The binder covers a patch of an archaeal HEPN domain-containing protein made of short helices and the loops between them, where hydrophobic side chains and exposed backbone lie among charged residues. The binder itself is a helical miniprotein of 90 residues.

Target sequence: MIVEKAREWLKKAETDLKVANILIREGIYDYSLFHSQQAVEKYLKAFLTYHNKPFGKTHNIPLLLSLCAEIDQSFEDLLKLDFSILFPLGVTIRYPIGREVTEDEAKEAIEIAEKVREFILRKTG

Starting binder: MKTYMERFEELMKEVLKEVREKSKDAASEDEKQEAIRRLVAANAAYFVLKKIEKGVDKEEALDQVLSKIGNDESVEAFTKEMVEEQLAAQ

The predicted pose of the binder on its target:
């Protein structure tokens, strides 16, 4: 059922966010950032699944955001989130292995993922 | 009489639409990836302009934002161009 499939995406996203919070407390900032990014990706997929909108096998958060905005224009509000921290270029998955991630960057990524979580939960409830 | 920040927010919305359109009509991965790079650059430029509005020197604001993006020369070039275009329109 479409609603049940969307809930599975939400569960996966919630798990990634929990892992991100554990890892930041353990000082493992690059993996915390990665899981924050995974959480955002899965929250957006949950919204698309909730609306029966196909997205293929993509990890491209900017593309997912564009598809969400087609359904609900208020997703344009998420354009003000800092992409440099959270939305890596779609062609590379060099995070977390390409550079050092600071504690502040990992914290900001969690905050962004929590904002996306709140945004998505209001729209899928 | 929108502020240049408000005008730039509309530009970001236009670039987001471009990503969607290129993804639907993309004959090549290169065109799709360039649209994505422009969106990332527009988002970066937004934060640069926001810092400048708060009084940060332009070159310092660029350095602070671009150091987070990594080593994508196209994104850096697009970001600088977008910032310069908006400041010149003032």
């Amino acid at each position: 059922m479409i609603v049940e499939k969307a809930r599975e995406w939400l569960k996966k996203a919630e798990t990634d966010l929990k892992v991100a919070n554990i890892l930041i407390r353990e000082g493992i900032y690059d993996y915390s950032l990665f899981h924050s990014q995974q959480a955002v990706e899965k929250y957006l997929k949950a919204f698309l699944t909730y609306h029966n909108k196909p997205f293929g096998k993509t990890h491209n958060i900017p593309l997912l955001l564009s598809l969400c905005a087609e359904i609900d224009q208020s997703f344009e509000d998420l354009l003000k989130l800092d992409f440099s921290i959270l939305f890596p270029l779609g062609v590379t998955i060099r995070y977390p292995i390409g550079r050092e991630v600071t504690e502040d960057e990992a914290k900001e990524a969690i905050e962004i993922a929590e904002k996306v979580r709140e945004f998505i939960l209001r729209k899928t409830g | 009489m929108k502020t240049y920040m408000e005008r730039f927010e509309e530009l970001m919305k236009e670039v987001l639409k471009e990503v969607r359109e290129k993804s639907k009509d993309a004959a090549s991965e290169d065109e799709k990836q360039e649209a994505i790079r422009r969106l990332v650059a527009a988002n970066a430029a937004y934060f640069v302009l926001k810092k400048i509005e708060k009084g940060v020197d332009k070159e310092e604001a660029l350095d602070q934002v671009l150091s987070k993006i990594g080593n994508d020369e196209s994104v850096e070039a697009f970001t600088k161009e977008m910032v310069e275009e908006q400041l010149a329109a003032q």

At the outset, the binder's first helix lies along the target from Leu63 to Lys80, with binder Leu16 in the middle. Its second helix covers the target's Pro62 and the stretch from Leu79 to Phe83, and its third reaches the target's Asp82 and Glu108.

Every structure here is a prediction, and every effect on binding is computed from those structures rather than measured. Each design is compared with the parent sequence, the best one up to that point. Substituted residues always belong to the binder, and the partners they touch belong to the target.

## Design 1

In p.Lys13Glu/p.Asp72Asn, the original Lys13 rests against the target's Glu76, while Asp72, in a loop, grazes Leu89. For this variant, the predicted strength of binding shrinks sharply, and the parent sequence stays. No reliable pose emerges. Putting an acid beside Glu76 plausibly causes repulsion, though Asn72 may contribute.

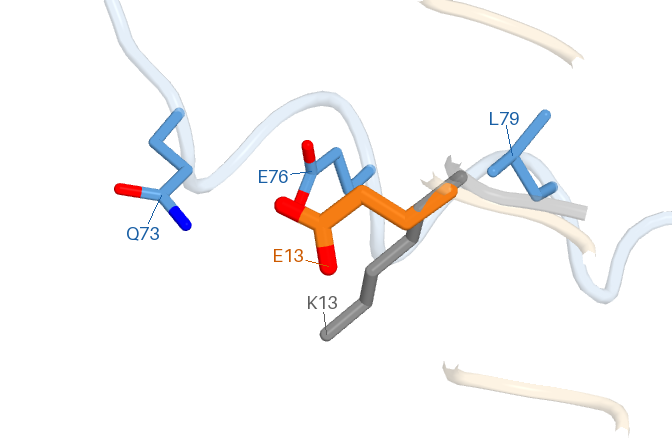
Position 13 in p.Lys13Glu, overlaid on the parent's pose near target Gln73, Glu76 and Leu79, with the old side chain gray, the new one orange and target residues blue. Throughout, dashed lines are the polar contacts of just the one model drawn; the text goes by what most predictions agree on, which may be fewer bonds.

## Design 2

The pair p.Val19Ala/p.Phe47Tyr alters a valine touching the target's Leu63 and a ring lying over Lys80, Leu81 and Asp82. The computed effect on binding is strongly unfavorable, so neither is kept. The model cannot place the binder with confidence. Alanine may cover Leu63 poorly, or the added hydroxyl may not fit.

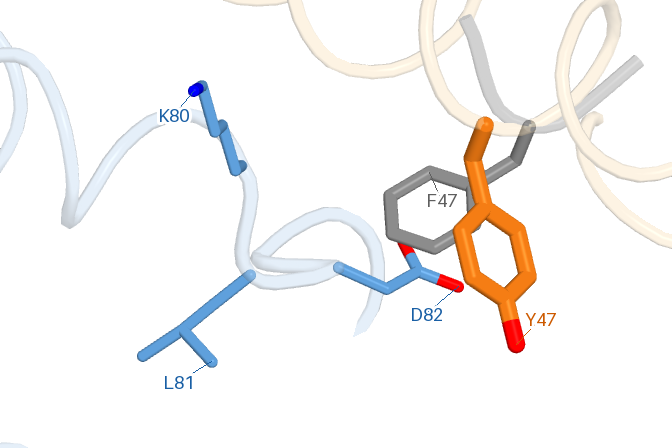
The p.Phe47Tyr substitution beside target Lys80, Leu81 and Asp82.

## Design 3

With p.Lys13His/p.Phe47Lys, the binder exchanges its lysine at the target's Glu76 and its ring over Lys80 to Asp82. Following these substitutions, the complex shows severely impaired predicted binding, and both are dropped. The pose is again uncertain. Histidine gives up most of the positive charge facing Glu76, and Lys47 could be repelled by the target's Lys80.

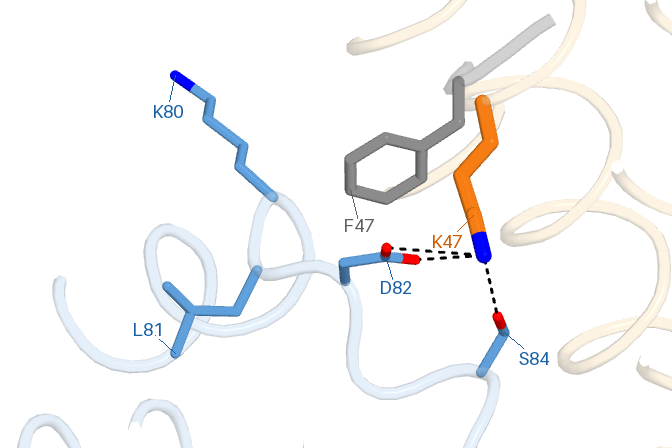
The p.Phe47Lys substitution with target Lys80, Leu81, Asp82 and Ser84.

## Design 4

In p.Gln33Leu/p.Lys68Glu, Gln33 has no steady partner, whereas Lys68 forms salt bridges with the target's Asp82 and Glu108 and leans on Ile85. Modelled binding weakens greatly, leaving the parent sequence in place. No dependable complex is found. The charge reversal is the likelier cause, since it would turn two attractions into repulsions.

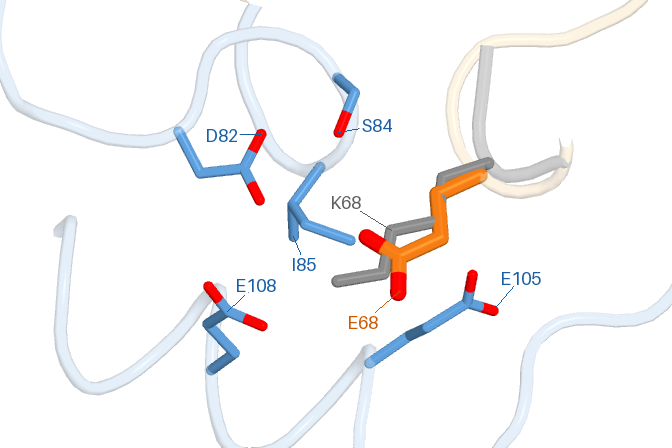
The p.Lys68Glu substitution, overlaid on the parent's pose, among target Asp82, Ser84, Ile85, Glu105 and Glu108.

## Design 5

The substitutions p.Asp25Asn/p.Arg37Gln neutralize a loop residue and a second-helix residue, neither in steady contact with the target. The predicted effect on binding is favorable, and this becomes the parent sequence. Neither new amide finds a partner, but binder Lys24 gains a salt bridge to the target's Glu70. Removing the neighboring acid may free that lysine, though the contacts offer no direct explanation.

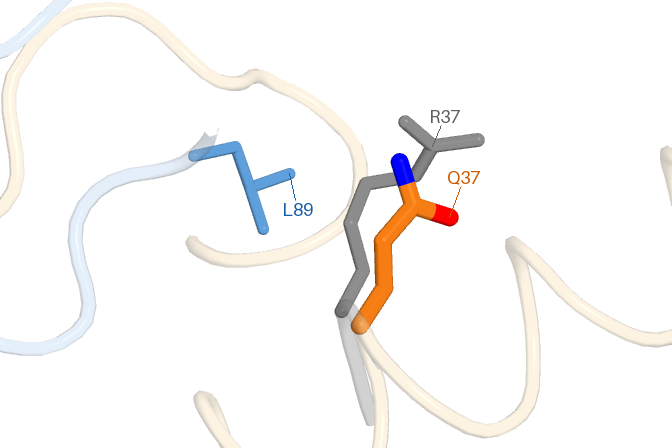
The p.Arg37Gln substitution, shown with target Leu89.

## Design 6

In p.Arg20Gln/p.Ala44Gln, the arginine lies against the target's Glu70 and the alanine just reaches Ser84. Following the change, the complex shows improved predicted binding, and both substitutions are carried forward.

Gln20 hydrogen-bonds to the backbone of the target's Ser66 and sits against Ser66 and Glu70, while Gln44 settles on Ser84. Binder Glu9 bridges to the target's Lys80, although binder Leu16 and Val19 lose touch with Leu65 and Leu63, respectively. Either glutamine could be responsible for the gain.

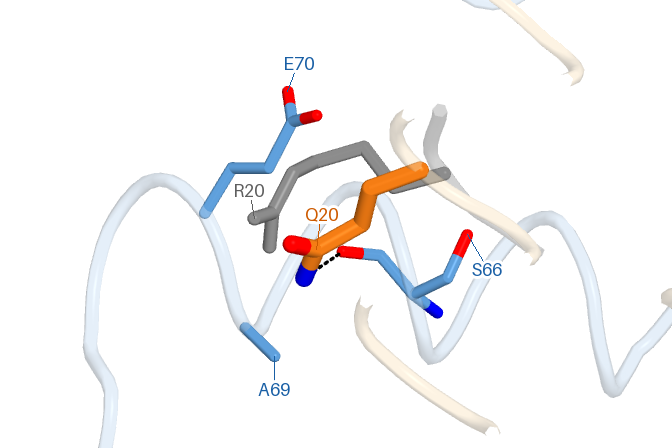
The p.Arg20Gln substitution beside target Ser66, Ala69 and Glu70.

## Design 7

The pair p.Gln44Ala/p.Phe47Asn restores alanine opposite the target's Ser84 and replaces the ring over Lys80 to Asp82. For this variant, the expected strength of binding grows, making it the parent sequence.

Ala44 hardly reaches Ser84, so that glutamine appears dispensable. Asn47 hydrogen-bonds to the backbone of the target's Leu81 and touches Asp82, and binder Lys50 now bonds to the backbone of Lys80. A compact amide seems to suit this exposed main chain, offering hydrogen bonds that a phenyl ring cannot.

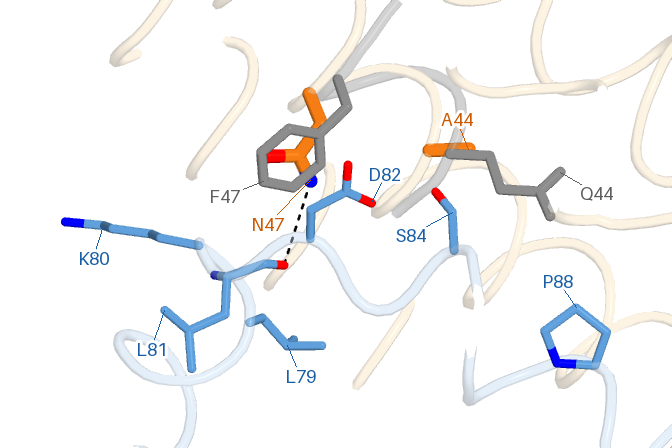
The p.Gln44Ala/p.Phe47Asn substitutions with target Leu79 through Asp82, Ser84 and Pro88.

## Design 8

In p.Ser23Gln/p.Ile36Tyr, the serine skims the target's Leu63 and the isoleucine meets Asn60, Pro62 and Val91. The computed effect on binding is essentially null, and the parent sequence stands. Gln23 packs against Leu63, while Tyr36 touches Asn60 and Leu63 but leaves Pro62 and Val91. Binder Gln33 gains a bond to the Val91 backbone as binder Glu9 loses its salt bridge, so gains and losses may cancel.

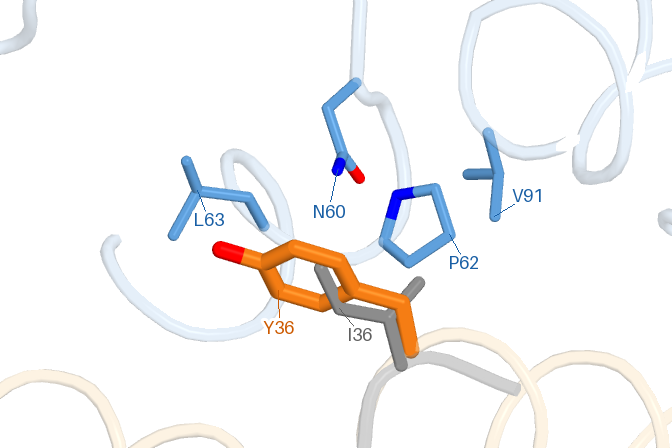
The p.Ile36Tyr substitution among target Asn60, Pro62, Leu63 and Val91.

## Design 9

The substitutions p.Gln20His/p.Lys50Tyr replace two side chains that hydrogen-bond to the target's backbone, at Ser66 and Lys80, respectively. Following them, predicted binding is badly impaired, and neither is retained. His20 touches only Glu70, Tyr50 has no steady partner, and binder Lys24 loses its salt bridge. The loss of these polar anchors probably accounts for the decline.

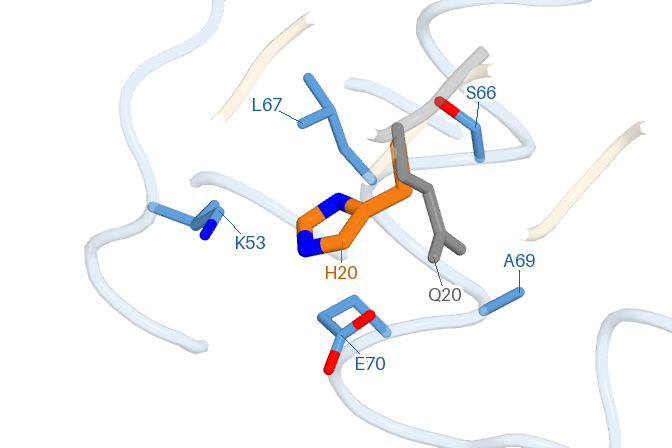
The p.Gln20His substitution with target Lys53, Ser66, Leu67, Ala69 and Glu70.

## Design 10

In p.Val19Thr/p.Lys50Trp, the valine covers the target's Leu63 and Ser66, and the lysine bonds to the Lys80 backbone. The modelled strength of binding shrinks greatly, so the parent sequence remains. Thr19 keeps Ser66 but releases Leu63, and Trp50 makes no lasting contact. A hydroxyl is a poor match for leucine, but the missing backbone bond could matter as much.

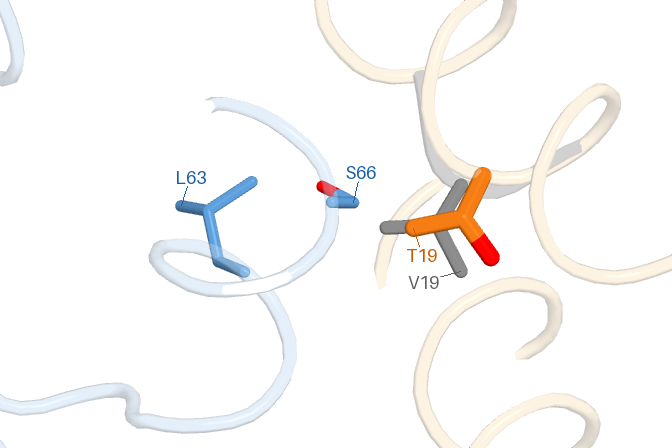
The p.Val19Thr substitution beside target Leu63 and Ser66.

## Design 11

The pair p.Lys13His/p.Asn47Leu changes the lysine on the target's Glu76 and the asparagine bonded to the Leu81 backbone. The predicted effect is highly unfavorable to binding, and both are discarded. No trustworthy pose results. Leucine cannot supply the amide's hydrogen bond, yet phenylalanine was workable without one, and His13 also featured in design 3, so the cause stays open.

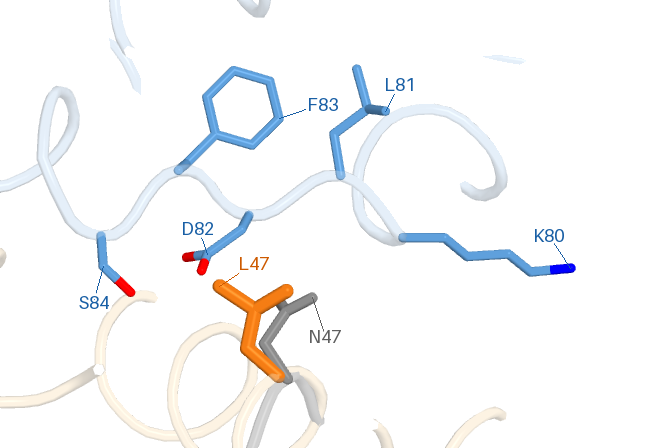
The p.Asn47Leu substitution, overlaid on the parent's pose, along target Lys80 through Ser84.

## Design 12

With p.Gln20Asn/p.Lys50Glu, the residues bonded to the backbone of the target's Ser66 and Lys80 change again. Following this pair, the complex shows much weaker computed binding, and the parent sequence holds. Asn20 preserves the glutamine's contacts and adds a bond to the Ser66 side chain, whereas Glu50 loses hold of the target. That points toward position 50, where a carboxylate cannot donate a hydrogen bond to a backbone carbonyl.

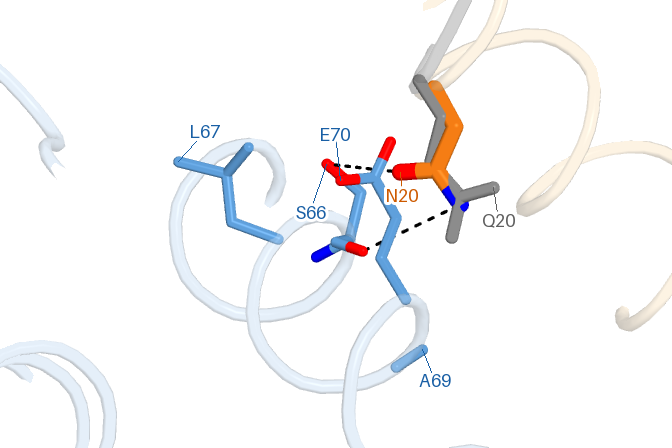
The p.Gln20Asn substitution with target Ser66, Leu67, Ala69 and Glu70.

## Design 13

In p.Gln20Gly/p.Ile36Val, the glutamine engages the target's Ser66 and Glu70, and the isoleucine spans Asn60, Pro62 and Val91. For this variant, the predicted strength of binding grows, and it becomes the parent sequence.

Val36 touches only Pro62, and Gly20 hydrogen-bonds to Ser66 through its own backbone. Binder Leu16 also forms a backbone bond to Ser66 and regains Leu65 and Glu76, while losing Ala69; binder Glu9 loses its salt bridge. Glycine usually costs helix stability, but here it may let the first helix sit closer to the target.

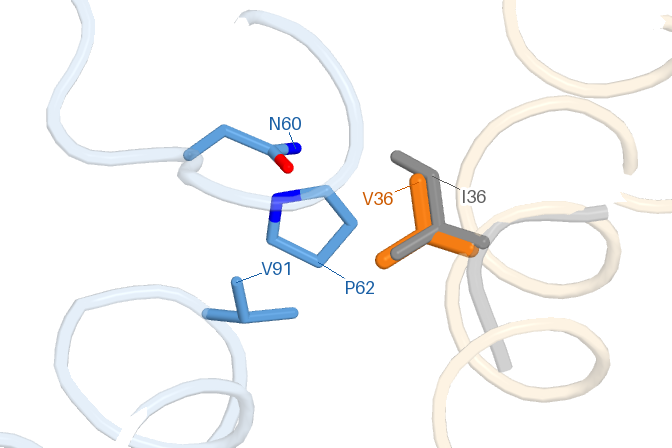
The p.Ile36Val substitution near target Asn60, Pro62 and Val91.

## Design 14

The substitutions p.Val36Ile/p.Asp63Glu lengthen the valine on the target's Pro62 and a third-helix acid with no steady partner. The expected effect on binding is about null, so the parent sequence is kept. Ile36 recovers Asn60 and Val91, and binder Glu63 stays unengaged. Those extra contacts seem to add little, which suggests that the previous gain owes more to Gly20.

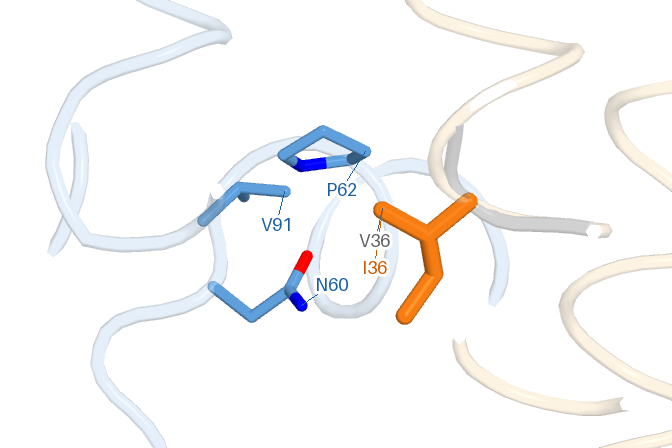
The p.Val36Ile substitution among target Asn60, Pro62 and Val91.

## Design 15

In p.Glu9Lys/p.Met12Ser, the glutamate only brushes the target's Lys80, and the methionine rests on Leu79. Following the substitutions, predicted binding is impaired, and neither is adopted.

Lys9 forms a salt bridge with Asp77, Ser12 touches Glu76, and the pose shifts. Binder Met5 and Phe8 come into contact, while binder Lys13, Leu16 and Val19 lose Glu76, Ser66 and Leu63, respectively. The new charge pair or the lost hydrophobic bulk may pull the helix out of register.

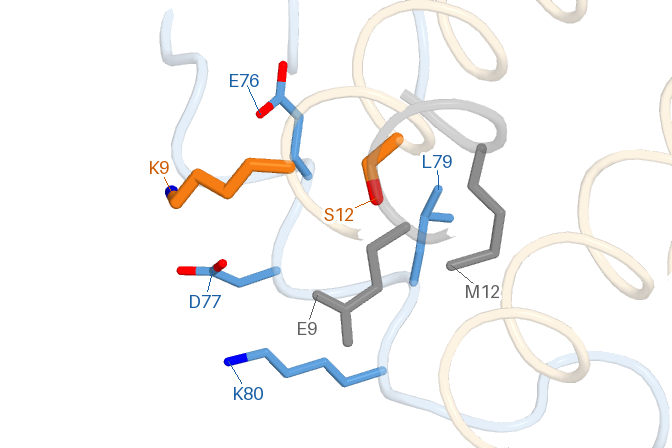
The p.Glu9Lys/p.Met12Ser substitutions with target Glu76, Asp77, Leu79 and Lys80.

## Design 16

The pair p.Lys13Glu/p.Gln33Pro replaces the lysine against the target's Glu76 and a glutamine at the fringe of Val91 and Thr92. The computed strength of binding falls steeply, and the parent sequence is unchanged. Glu13 sits close to the like-charged Glu76, and Pro33 has no steady contact. Binder Met12 leaves Leu79, and binder Leu16 loses Leu65 and its Ser66 bond. Repulsion probably unseats the first helix, and proline may distort the second.

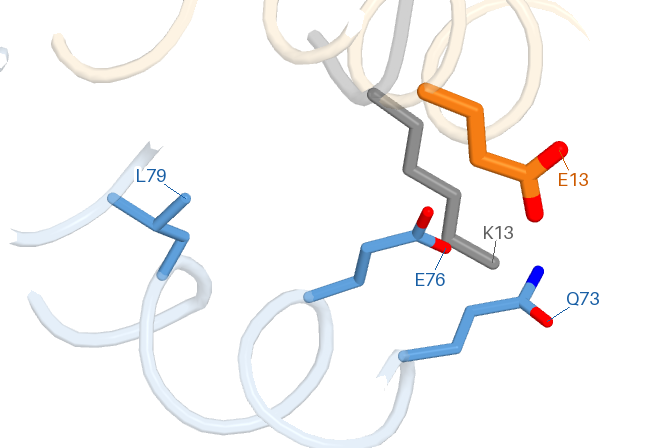
The p.Lys13Glu substitution beside target Gln73, Glu76 and Leu79.

## Design 17

In p.Lys13Glu/p.Leu39Phe, the lysine faces the target's Glu76 and the leucine touches Pro62. The modelled effect on binding is unfavorable, so both are set aside. Phe39 reaches Leu79 and Phe87 as well as Pro62, but Glu13 again sits beside Glu76. The decline is milder than with the other Glu13 variants, so the ring may partly offset the repulsion, though it is never tried alone.

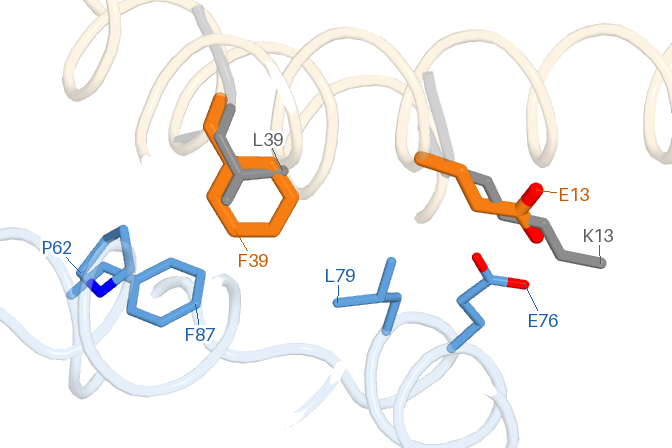
The p.Lys13Glu/p.Leu39Phe substitutions with target Pro62, Glu76, Leu79 and Phe87.

## Design 18

The substitutions p.Leu16Ser/p.Ala44Leu exchange a leucine nestled among the target's Leu65, Ser66, Glu76 and Leu79, and an alanine at the edge of Ser84. Following them, the complex shows greatly impaired predicted binding, and the parent sequence stays. Leu44 meets Ser84, but Ser16 retains only Leu79, and the hydrogen bonds from binder positions 16, 20 and 50 disappear. Serine is probably too small and polar to fill this central site.

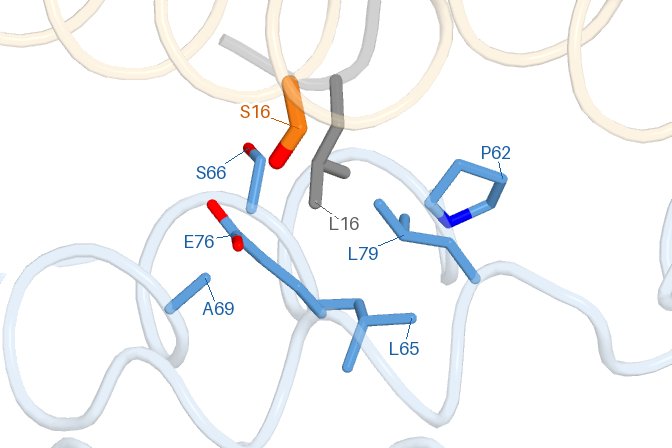
The p.Leu16Ser substitution among target Pro62, Leu65, Ser66, Ala69, Glu76 and Leu79.

## Design 19

In p.Leu16Phe/p.Lys50Arg, that same central leucine changes along with the lysine bonded to the backbone of the target's Lys80. For this variant, the predicted strength of binding shrinks, and it is not carried forward. Arg50 keeps the backbone bond. Phe16 keeps the leucine's packing partners and adds Ala69, but binder positions 16 and 20 both lose their bonds to Ser66. The larger ring may prop the helix away from the target.

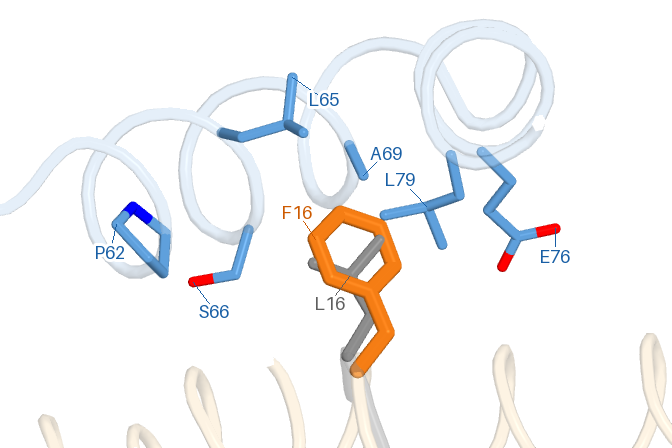
The p.Leu16Phe substitution among target Pro62, Leu65, Ser66, Ala69, Glu76 and Leu79.

## What the predictions favor

The best sequence overall is design 13, which carries p.Arg20Gly/p.Asp25Asn/p.Ile36Val/p.Arg37Gln/p.Phe47Asn relative to the start. Its interface is modelled with confidence, and its predicted binding is far better than the starting binder's.

Final binder: MKTYMERFEELMKEVLKEVGEKSKNAASEDEKQEAVQRLVAANAAYNVLKKIEKGVDKEEALDQVLSKIGNDESVEAFTKEMVEEQLAAQ

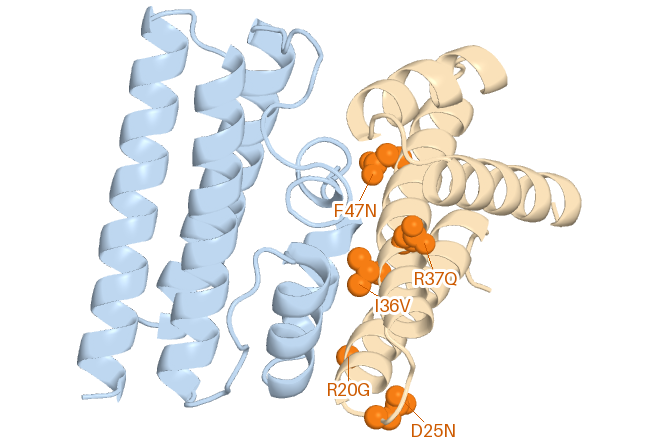
The final complex, with the target pale blue, the binder pale orange and side chains that differ from the start as orange spheres.

Because substitutions came in pairs, each preference is an inference. On the first helix, the predictions favor a snug hydrophobic fit: binder Leu16 between the target's Leu65 and Leu79, Met12 on Leu79, and Val19 on Leu63. Glycine at binder position 20 appears to let the backbone reach the target's Ser66.

On the second helix, they favor hydrogen-bond donors facing exposed backbone. Binder Asn43, never varied, bonds to the target's Leu79, Leu81 and Phe83, and binder Lys50 bonds to Lys80. Compact Asn47 fits beside the target's Asp82. Binder Val36, Leu39 and Val40 cover the target's Pro62 and Phe87, with position 36 tolerating several sizes.

Around the rim, they favor positive charge opposite the target's acids: binder Lys13 at Glu76, Lys24 at Glu70, and Lys68 between Asp82 and Glu108. They argue against acids at binder positions 13, 50 and 68, histidine at 13, aromatic rings at 50, smaller or polar residues at 19, and either serine or phenylalanine in place of Leu16.